A nanobody against a DUF371 domain-containing protein

The starting design is a nanobody that rests all three CDR loops on the strands and neighbouring loops of a DUF371 domain-containing protein from the TACK group. Every structure and outcome here is a model's prediction, not an experimental measurement. Residues are numbered sequentially along each chain, without an antibody numbering scheme.

Target: MIIEEVFGKGHQNIRATHKSTFEITREDYVTLKGDCIILTSANKAVSDLSDDFKRLAKSPRTVIEIEVHVNGLKEVVIARGDQKLSFEDKKSMVVRKSGYVCGRTLAVYANKAAADFSREVVEKLRQGLPARVVIKAYRLCD

Starting design: QVQLVESGGGLVQAEGSLRLSCLVSGDLPVILQMGWYRQAPGKQREFVARIDVFDEISYADSVRGRFTISKDNSKKTLYLQMGSLQPEDTAVYYCRLRYYESYWGQGTQVTVSS

Predicted structure:
Amino acid sequence: MIIEEVFGKGHQNIRATHKSTFEITREDYVTLKGDCIILTSANKAVSDLSDDFKRLAKSPRTVIEIEVHVNGLKEVVIARGDQKLSFEDKKSMVVRKSGYVCGRTLAVYANKAAADFSREVVEKLRQGLPARVVIKAYRLCD
Amino acid sequence: QVQLVESGGGLVQAEGSLRLSCLVSGDLPVILQMGWYRQAPGKQREFVARIDVFDEISYADSVRGRFTISKDNSKKTLYLQMGSLQPEDTAVYYCRLRYYESYWGQGTQVTVSS
């Protein structure tokens, strides 16, 4: 199992209404089209993840668990790795309910998108509070 | 503390059926895999069936088509429906739950008479 931590904060403009994705971004703003964003000012994008994490995540047999911690609350998302993950993007991470892979994609076939986050968690993120994201990758085996 | 308790074992005639249950108690943030293993006297524990967090199912070749694994998340229970049982299926059946470590039940005896 490989564990990554990402630190950032919420933002008053977070809506978390996108039905198919959620996004963690290094940028410190949320535009009107940013309805997938759940974390801003992140200290890492997909390209900043360790080589060991990237190698392990490049398999459909890898579970990618994403835990978002804010103000004592926790949201847990379960997603899947994919052979096509490139980890190219320097600004963001995107978790998708679909199997679509681009340079920003962290994980696919997730059980939650931004719209599925509890509104209590989203409200704390809208307060601009500090948040910690724990990303766990591990290969399903025997 | 996570605990697994199997039930539903017993004595059954060949070609008969049994349903095993595994009740999961305790708290885990997520369950990656759940499965059934069996151990016959004098043999190593062997894989029977597995269901993962993505609901993907695998069977040992020896049970494919005869056994069905399922789960009920609301009851925190794993099932193994065993059909067309043969004497070779006689074993202690163990429930296994996996996160980054394995949790095992105590086992339940299944005995198939000819």

The binder's V30, L32, V53 and F54 cover a hydrophobic patch formed by the target's V63, I78, Y138 and L140. Around it, the binder's D52 and E56 pair with the target's R61 and R80, while its R50 and R96 pair with the target's terminal D142. From CDR3, Y99 hydrogen-bonds to the target's E65 and K136, and Y100 lies against the target's M1. Each round changes binder residues in the running best, initially this design.

Round 1 makes F54Y, Y99W and Y100F, and the predicted reading is a large loss in affinity. The variant has no reliable placement. F54 in CDR2 had nestled among the target's V63, A79, R80 and L140, where an added hydroxyl may be hard to accommodate, and tryptophan at 99 lacks the hydroxyl that suited the target's E65 and K136. The starting design stays.

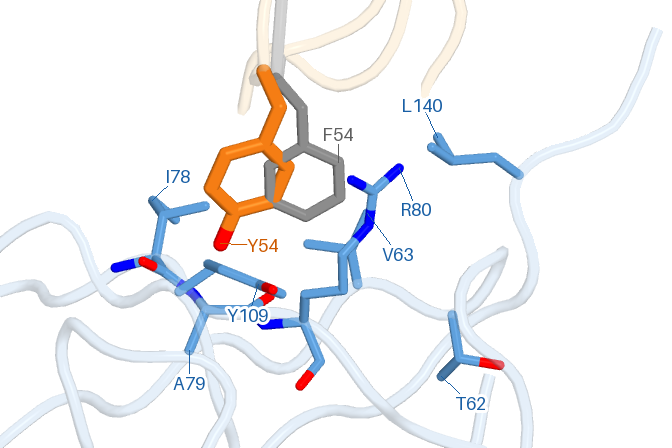
F54Y is laid onto the earlier pose near the target's V63, R80 and L140, with the old side chain gray, the new one orange and target residues blue. Each close-up shows one of several predicted models, with close polar atoms joined by dashes; only those that persist from model to model count as bonds in the text.

In round 2, the P29D, Q33I and Y100F variant is set against the running best, and its predicted binding is about the same. In CDR1, D29 makes a salt bridge to the target's K74 and touches V76, where proline had no lasting contact. F100 adds the target's Y138 to its contact with M1. However, I33 loses the glutamine's hydrogen bond to the backbone of the target's C141. Gains and losses may cancel, and the changes are not kept.

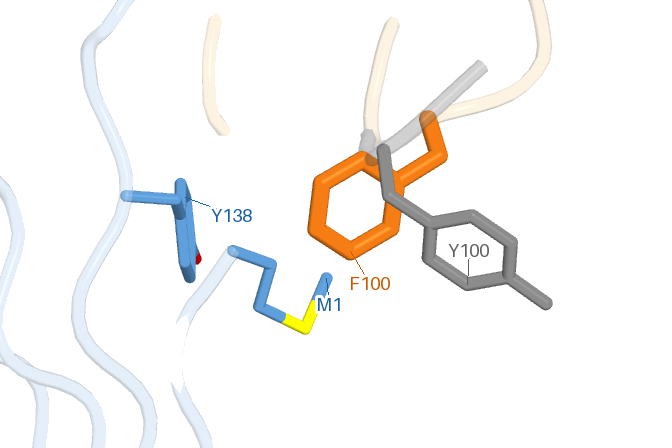
Y100F is shown beside the target's M1 and Y138.

Applied in round 3, P29D, D52N and Y100F favor binding in the prediction. D29 and F100 make the same contacts as in round 2. N52 in CDR2 gives up a salt bridge to the target's R61 but stays against L140, and the binder's F54 now reaches R61. A neutral amide may suit a site beside a leucine and near the acidic D142 better than a carboxylate does, though no change is isolated. All three are carried forward.

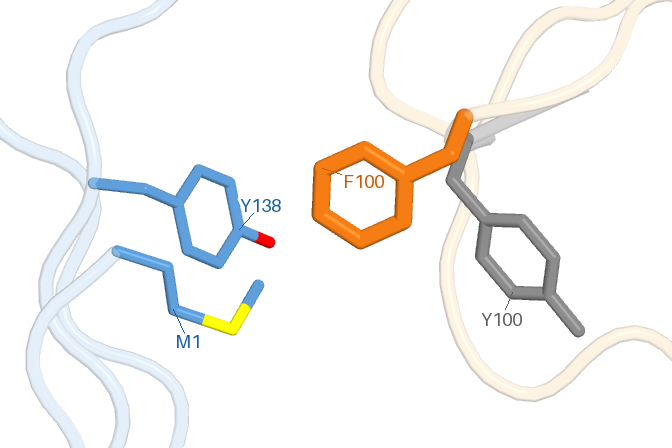
Y100F is shown with the target's M1 and Y138, the old binder laid onto the new pose.

The changes in round 4 are L32H, R98K and F100Y, and their computed effect on binding is unfavorable. L32 had fitted against the target's Y138 and L140, whereas the more polar histidine only grazes E65 and Y138. K98 in CDR3 touches the target's C141 but loses the backbone hydrogen bond that arginine makes in the running best. Y100 no longer reaches Y138. Each loss could contribute, and none of the changes is kept.

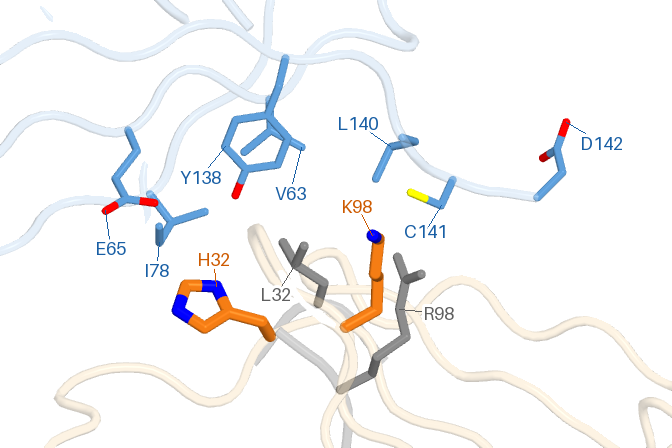
L32H and R98K are shown near the target's E65, Y138, L140 and C141.

For round 5, the prediction is that Q33Y, F54M and Y99Q make the binder far worse at holding the target. No dependable pose emerges. Q33 had hydrogen-bonded to the target's C141 and D142, and tyrosine may be too bulky there. The flexible methionine and glutamine also replace two rings that lay against the target's V63 and E65, respectively. The running best stands.

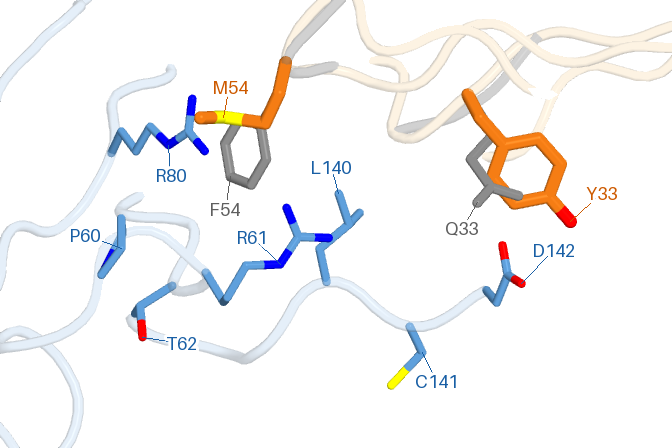
F54M and Q33Y are laid onto the earlier pose near the target's R61, R80, L140 and D142.

In round 6, the Q33I and M34L changes are predicted to be roughly neutral for binding. I33 still leans on the target's D142 but cannot hydrogen-bond to it or to C141. Position 34 in CDR1 makes no lasting contact with either side chain. The glutamine's hydrogen bonds therefore seem dispensable, but the pair is not adopted.

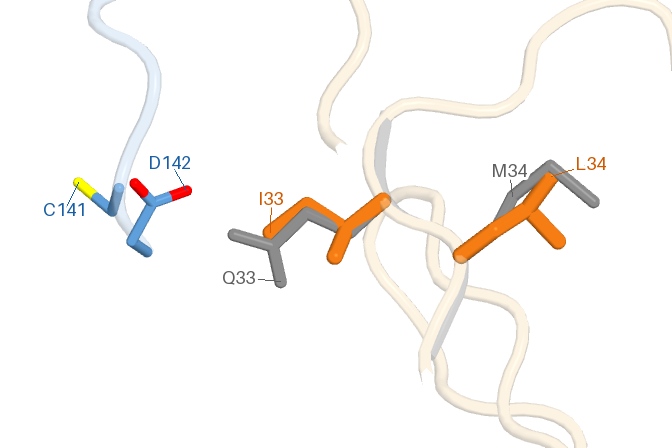
Q33I and M34L are shown with the target's C141 and D142.

Round 7 makes D29L, R50H and N52Q, and the model points to a large loss in affinity. Leucine cannot form the salt bridge to the target's K74 and only brushes it. H50 in CDR2 loses the arginine's faint contact with D142, and the longer Q52 scarcely meets L140. The binder's F54 also parts from the target's R61 and L140, and its E56 from R61, suggesting that CDR2 sits less snugly. The variant is dropped.

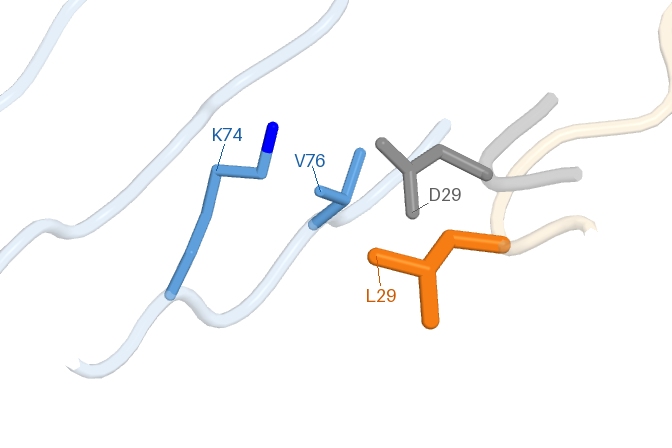
D29L is shown beside the target's K74 and V76.

In round 8, the E56I, Y99F and F100V variant is compared with the running best, and its modelled binding is far inferior. It cannot be placed with confidence. Isoleucine removes the CDR2 charge that paired with the target's R61 and R80, F99 lacks the hydroxyl for bonding to E65, and valine is probably too short to span M1 and Y138. Nothing is carried forward.

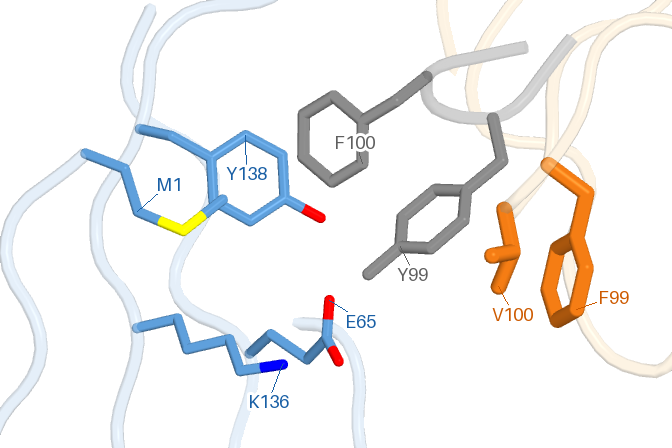
Y99F and F100V are shown with the target's M1, E65, K136 and Y138.

Applied in round 9, D29Q, R98Y and Y99I are predicted to disfavor binding strongly. Again there is no trustworthy pose. The old side chains made three separate polar links, to the target's K74, the C141 backbone and E65, and losing them together may leave too little to orient the binder. The running best is unchanged.

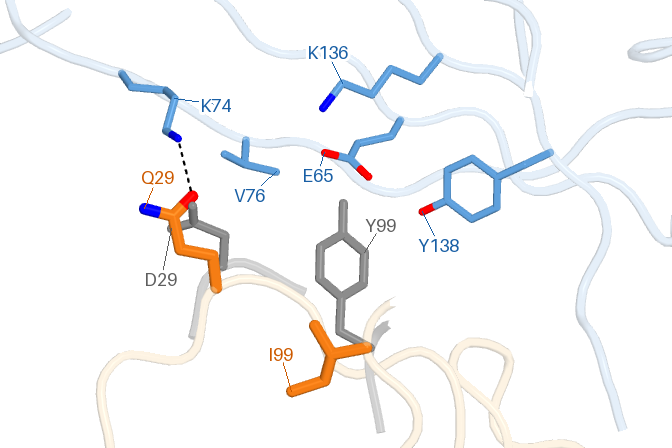
D29Q and Y99I are shown with the target's E65, K74, V76 and K136.

Round 10 brings Y99I and F100M, with a strongly unfavorable computed effect on binding. I99 makes no lasting contact where tyrosine both lay against the target's E65 and hydrogen-bonded to it. M100 keeps the target's M1 but loses Y138. This edge of the site appears to need the reach of the rings, and the pair is set aside.

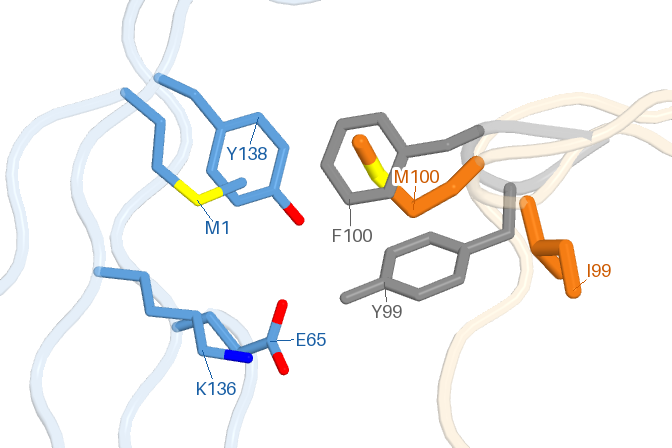
F100M and Y99I are shown near the target's M1, E65 and Y138.

In round 11, according to the prediction, Q33I and R98N make the binder worse at holding the target. I33 rests on the target's D142, to which the binder's N52 gains a hydrogen bond, but the short N98 no longer reaches the C141 backbone. Since Q33I was tolerated in round 6, the lost arginine is the likelier cause. Neither change is kept.

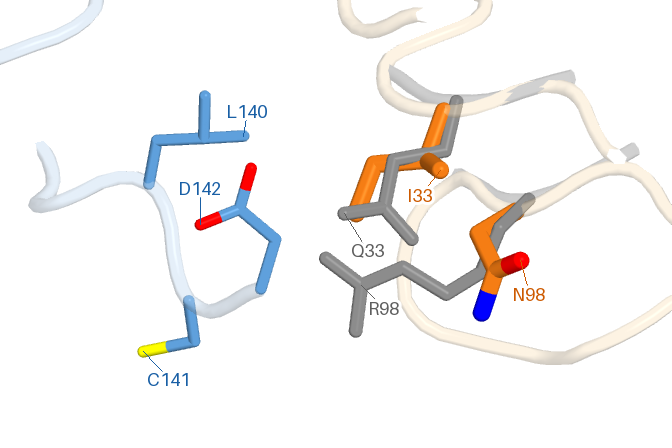
Q33I and R98N are shown near the target's L140, C141 and D142.

In round 12, the F54N, Y99D and F100V changes are expected to hurt binding greatly. The model finds no convincing pose. Three aromatic rings give way to small side chains, probably uncovering the target's V63, L140 and Y138, and D99 would bring a negative charge toward the target's E65. The running best remains.

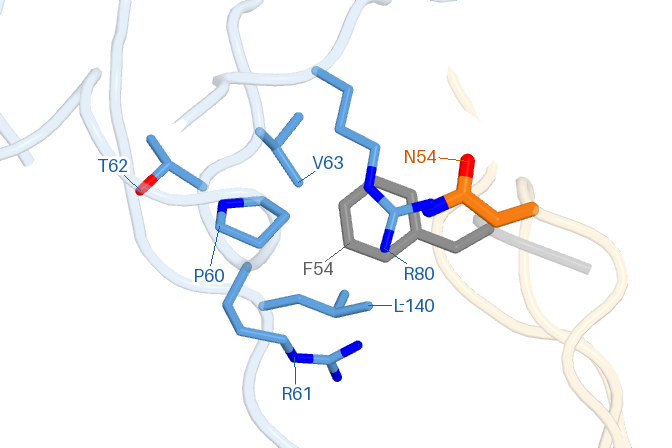
F54N is laid onto the earlier pose among the target's R61, V63, R80 and L140.

Round 13 makes D29Y and L32P, and the computed reading is a loss in affinity. Y29 lies against the target's K74 and V76 but offers no salt bridge. P32 loses the leucine's hold on the target's Y138 and L140 and may also reshape CDR1. Both changes are discarded.

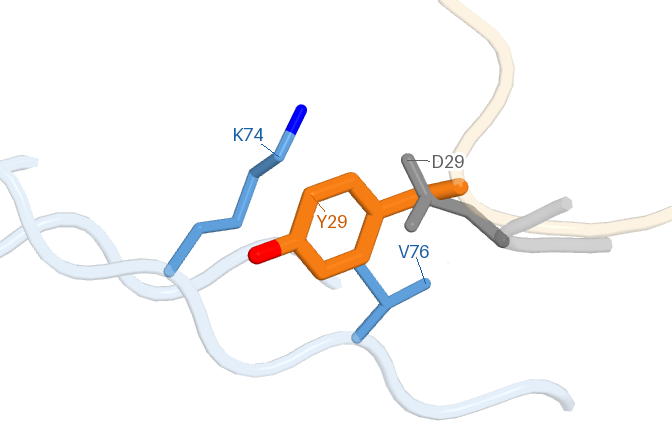
D29Y is shown beside the target's K74 and V76.

In round 14, the V30I, R50Y and V53D variant is set against the running best, and its predicted binding is far poorer. No reliable placement results. V53 had lain against the target's L140, where burying a carboxylate would probably be costly. I30 adds bulk beside the target's E65 and I78, and Y50 removes a positive charge near D142. The variant goes no further.

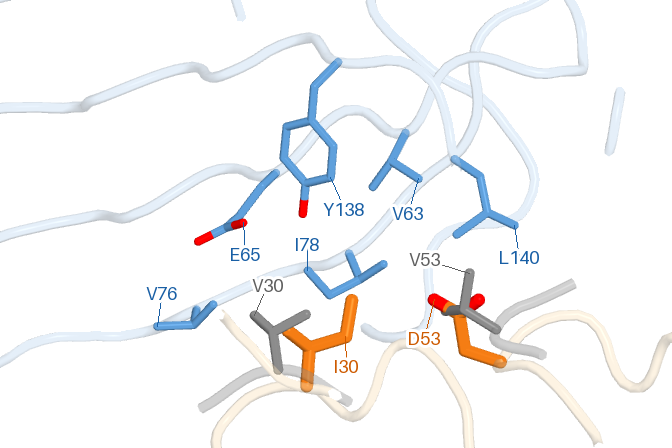
V30I and V53D are laid onto the earlier pose near the target's V63, E65, I78 and L140.

Applied in round 15, Q33I and S58K favor binding in the model. I33 trades the glutamine's hydrogen bonds for simple contact with the target's D142, and the binder's N52 bonds to D142, as in round 11. Position 58 in CDR2 has no lasting contact before or after, so the contacts do not explain the gain. Q33I brought no improvement with other partners, which points to S58K or the combination, perhaps through long-range attraction to D142. Both are carried forward.

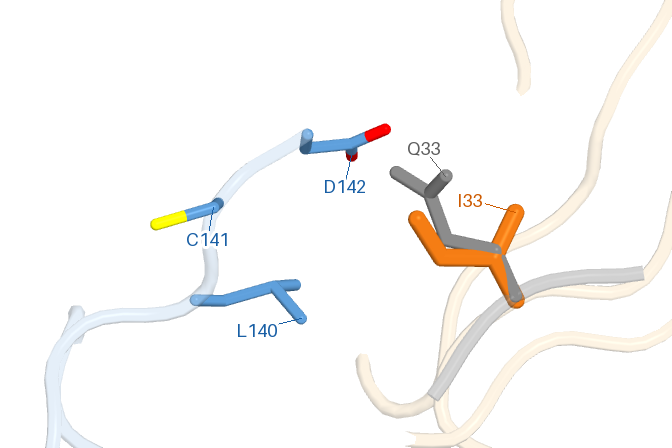
Q33I is shown beside the target's L140, C141 and D142.

The changes in round 16 are E56R and Y99G, and their predicted effect on binding is strongly unfavorable. Although the binder's E56 lay close to the like-charged D142, it paired with the target's R61 and R80. Arginine loses both salt bridges and faces R61 with the same charge. Glycine removes the hydrogen bond to the target's E65, and the binder's D29 also lets go of K74. Neither change is adopted.

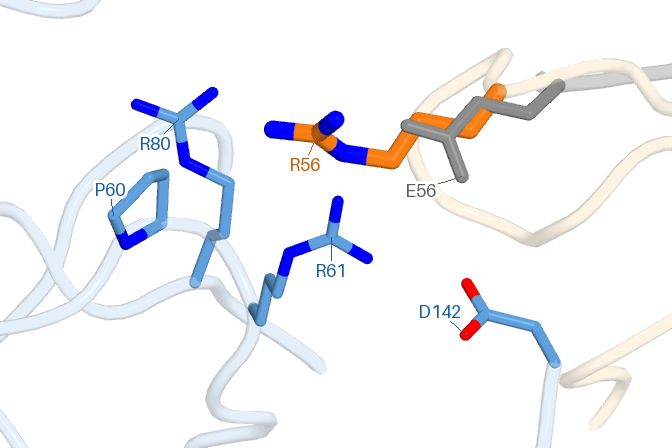
E56R is shown near the target's R61, R80 and D142.

The best design overall comes from round 15 and carries P29D, Q33I, D52N, S58K and Y100F. It is predicted to bind far better than the start, with moderate confidence in the modelled interface.

Final design: QVQLVESGGGLVQAEGSLRLSCLVSGDLDVILIMGWYRQAPGKQREFVARINVFDEIKYADSVRGRFTISKDNSKKTLYLQMGSLQPEDTAVYYCRLRYFESYWGQGTQVTVSS

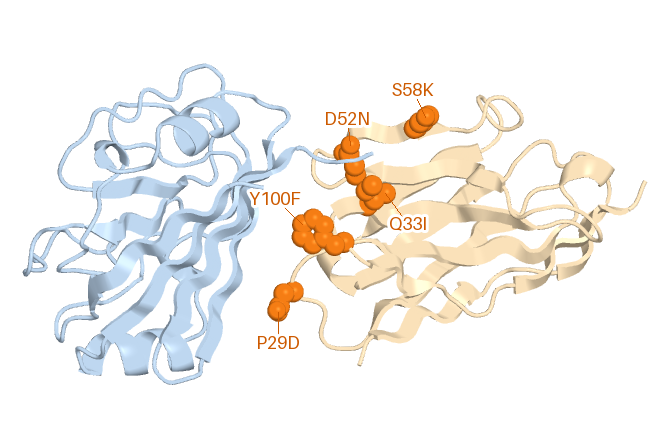
The whole final complex is shown with the target pale blue, the binder pale orange and the side chains that differ from the start as orange spheres.

For this target, the predictions favor a hydrophobic core, with the binder's V30, L32, V53 and F54 covering the target's V63, I78, Y138 and L140, and F100 spanning M1 and Y138. At the rim they favor acids at binder positions 29 and 56, facing the target's K74 and its R61 and R80. The target's tail suits arginines at 50 and 98, a neutral asparagine at 52, and isoleucine at 33 when accompanied by lysine at 58. Tyrosine at 99, bonded to the target's E65, is the most consistent preference: every variant replacing it is predicted to bind far worse, though each also carries other changes. With the same caution, the predictions weigh against putting polar residues or proline in the core, replacing the aromatic rings with smaller side chains, shortening R98, and removing or reversing the rim's acidic charges.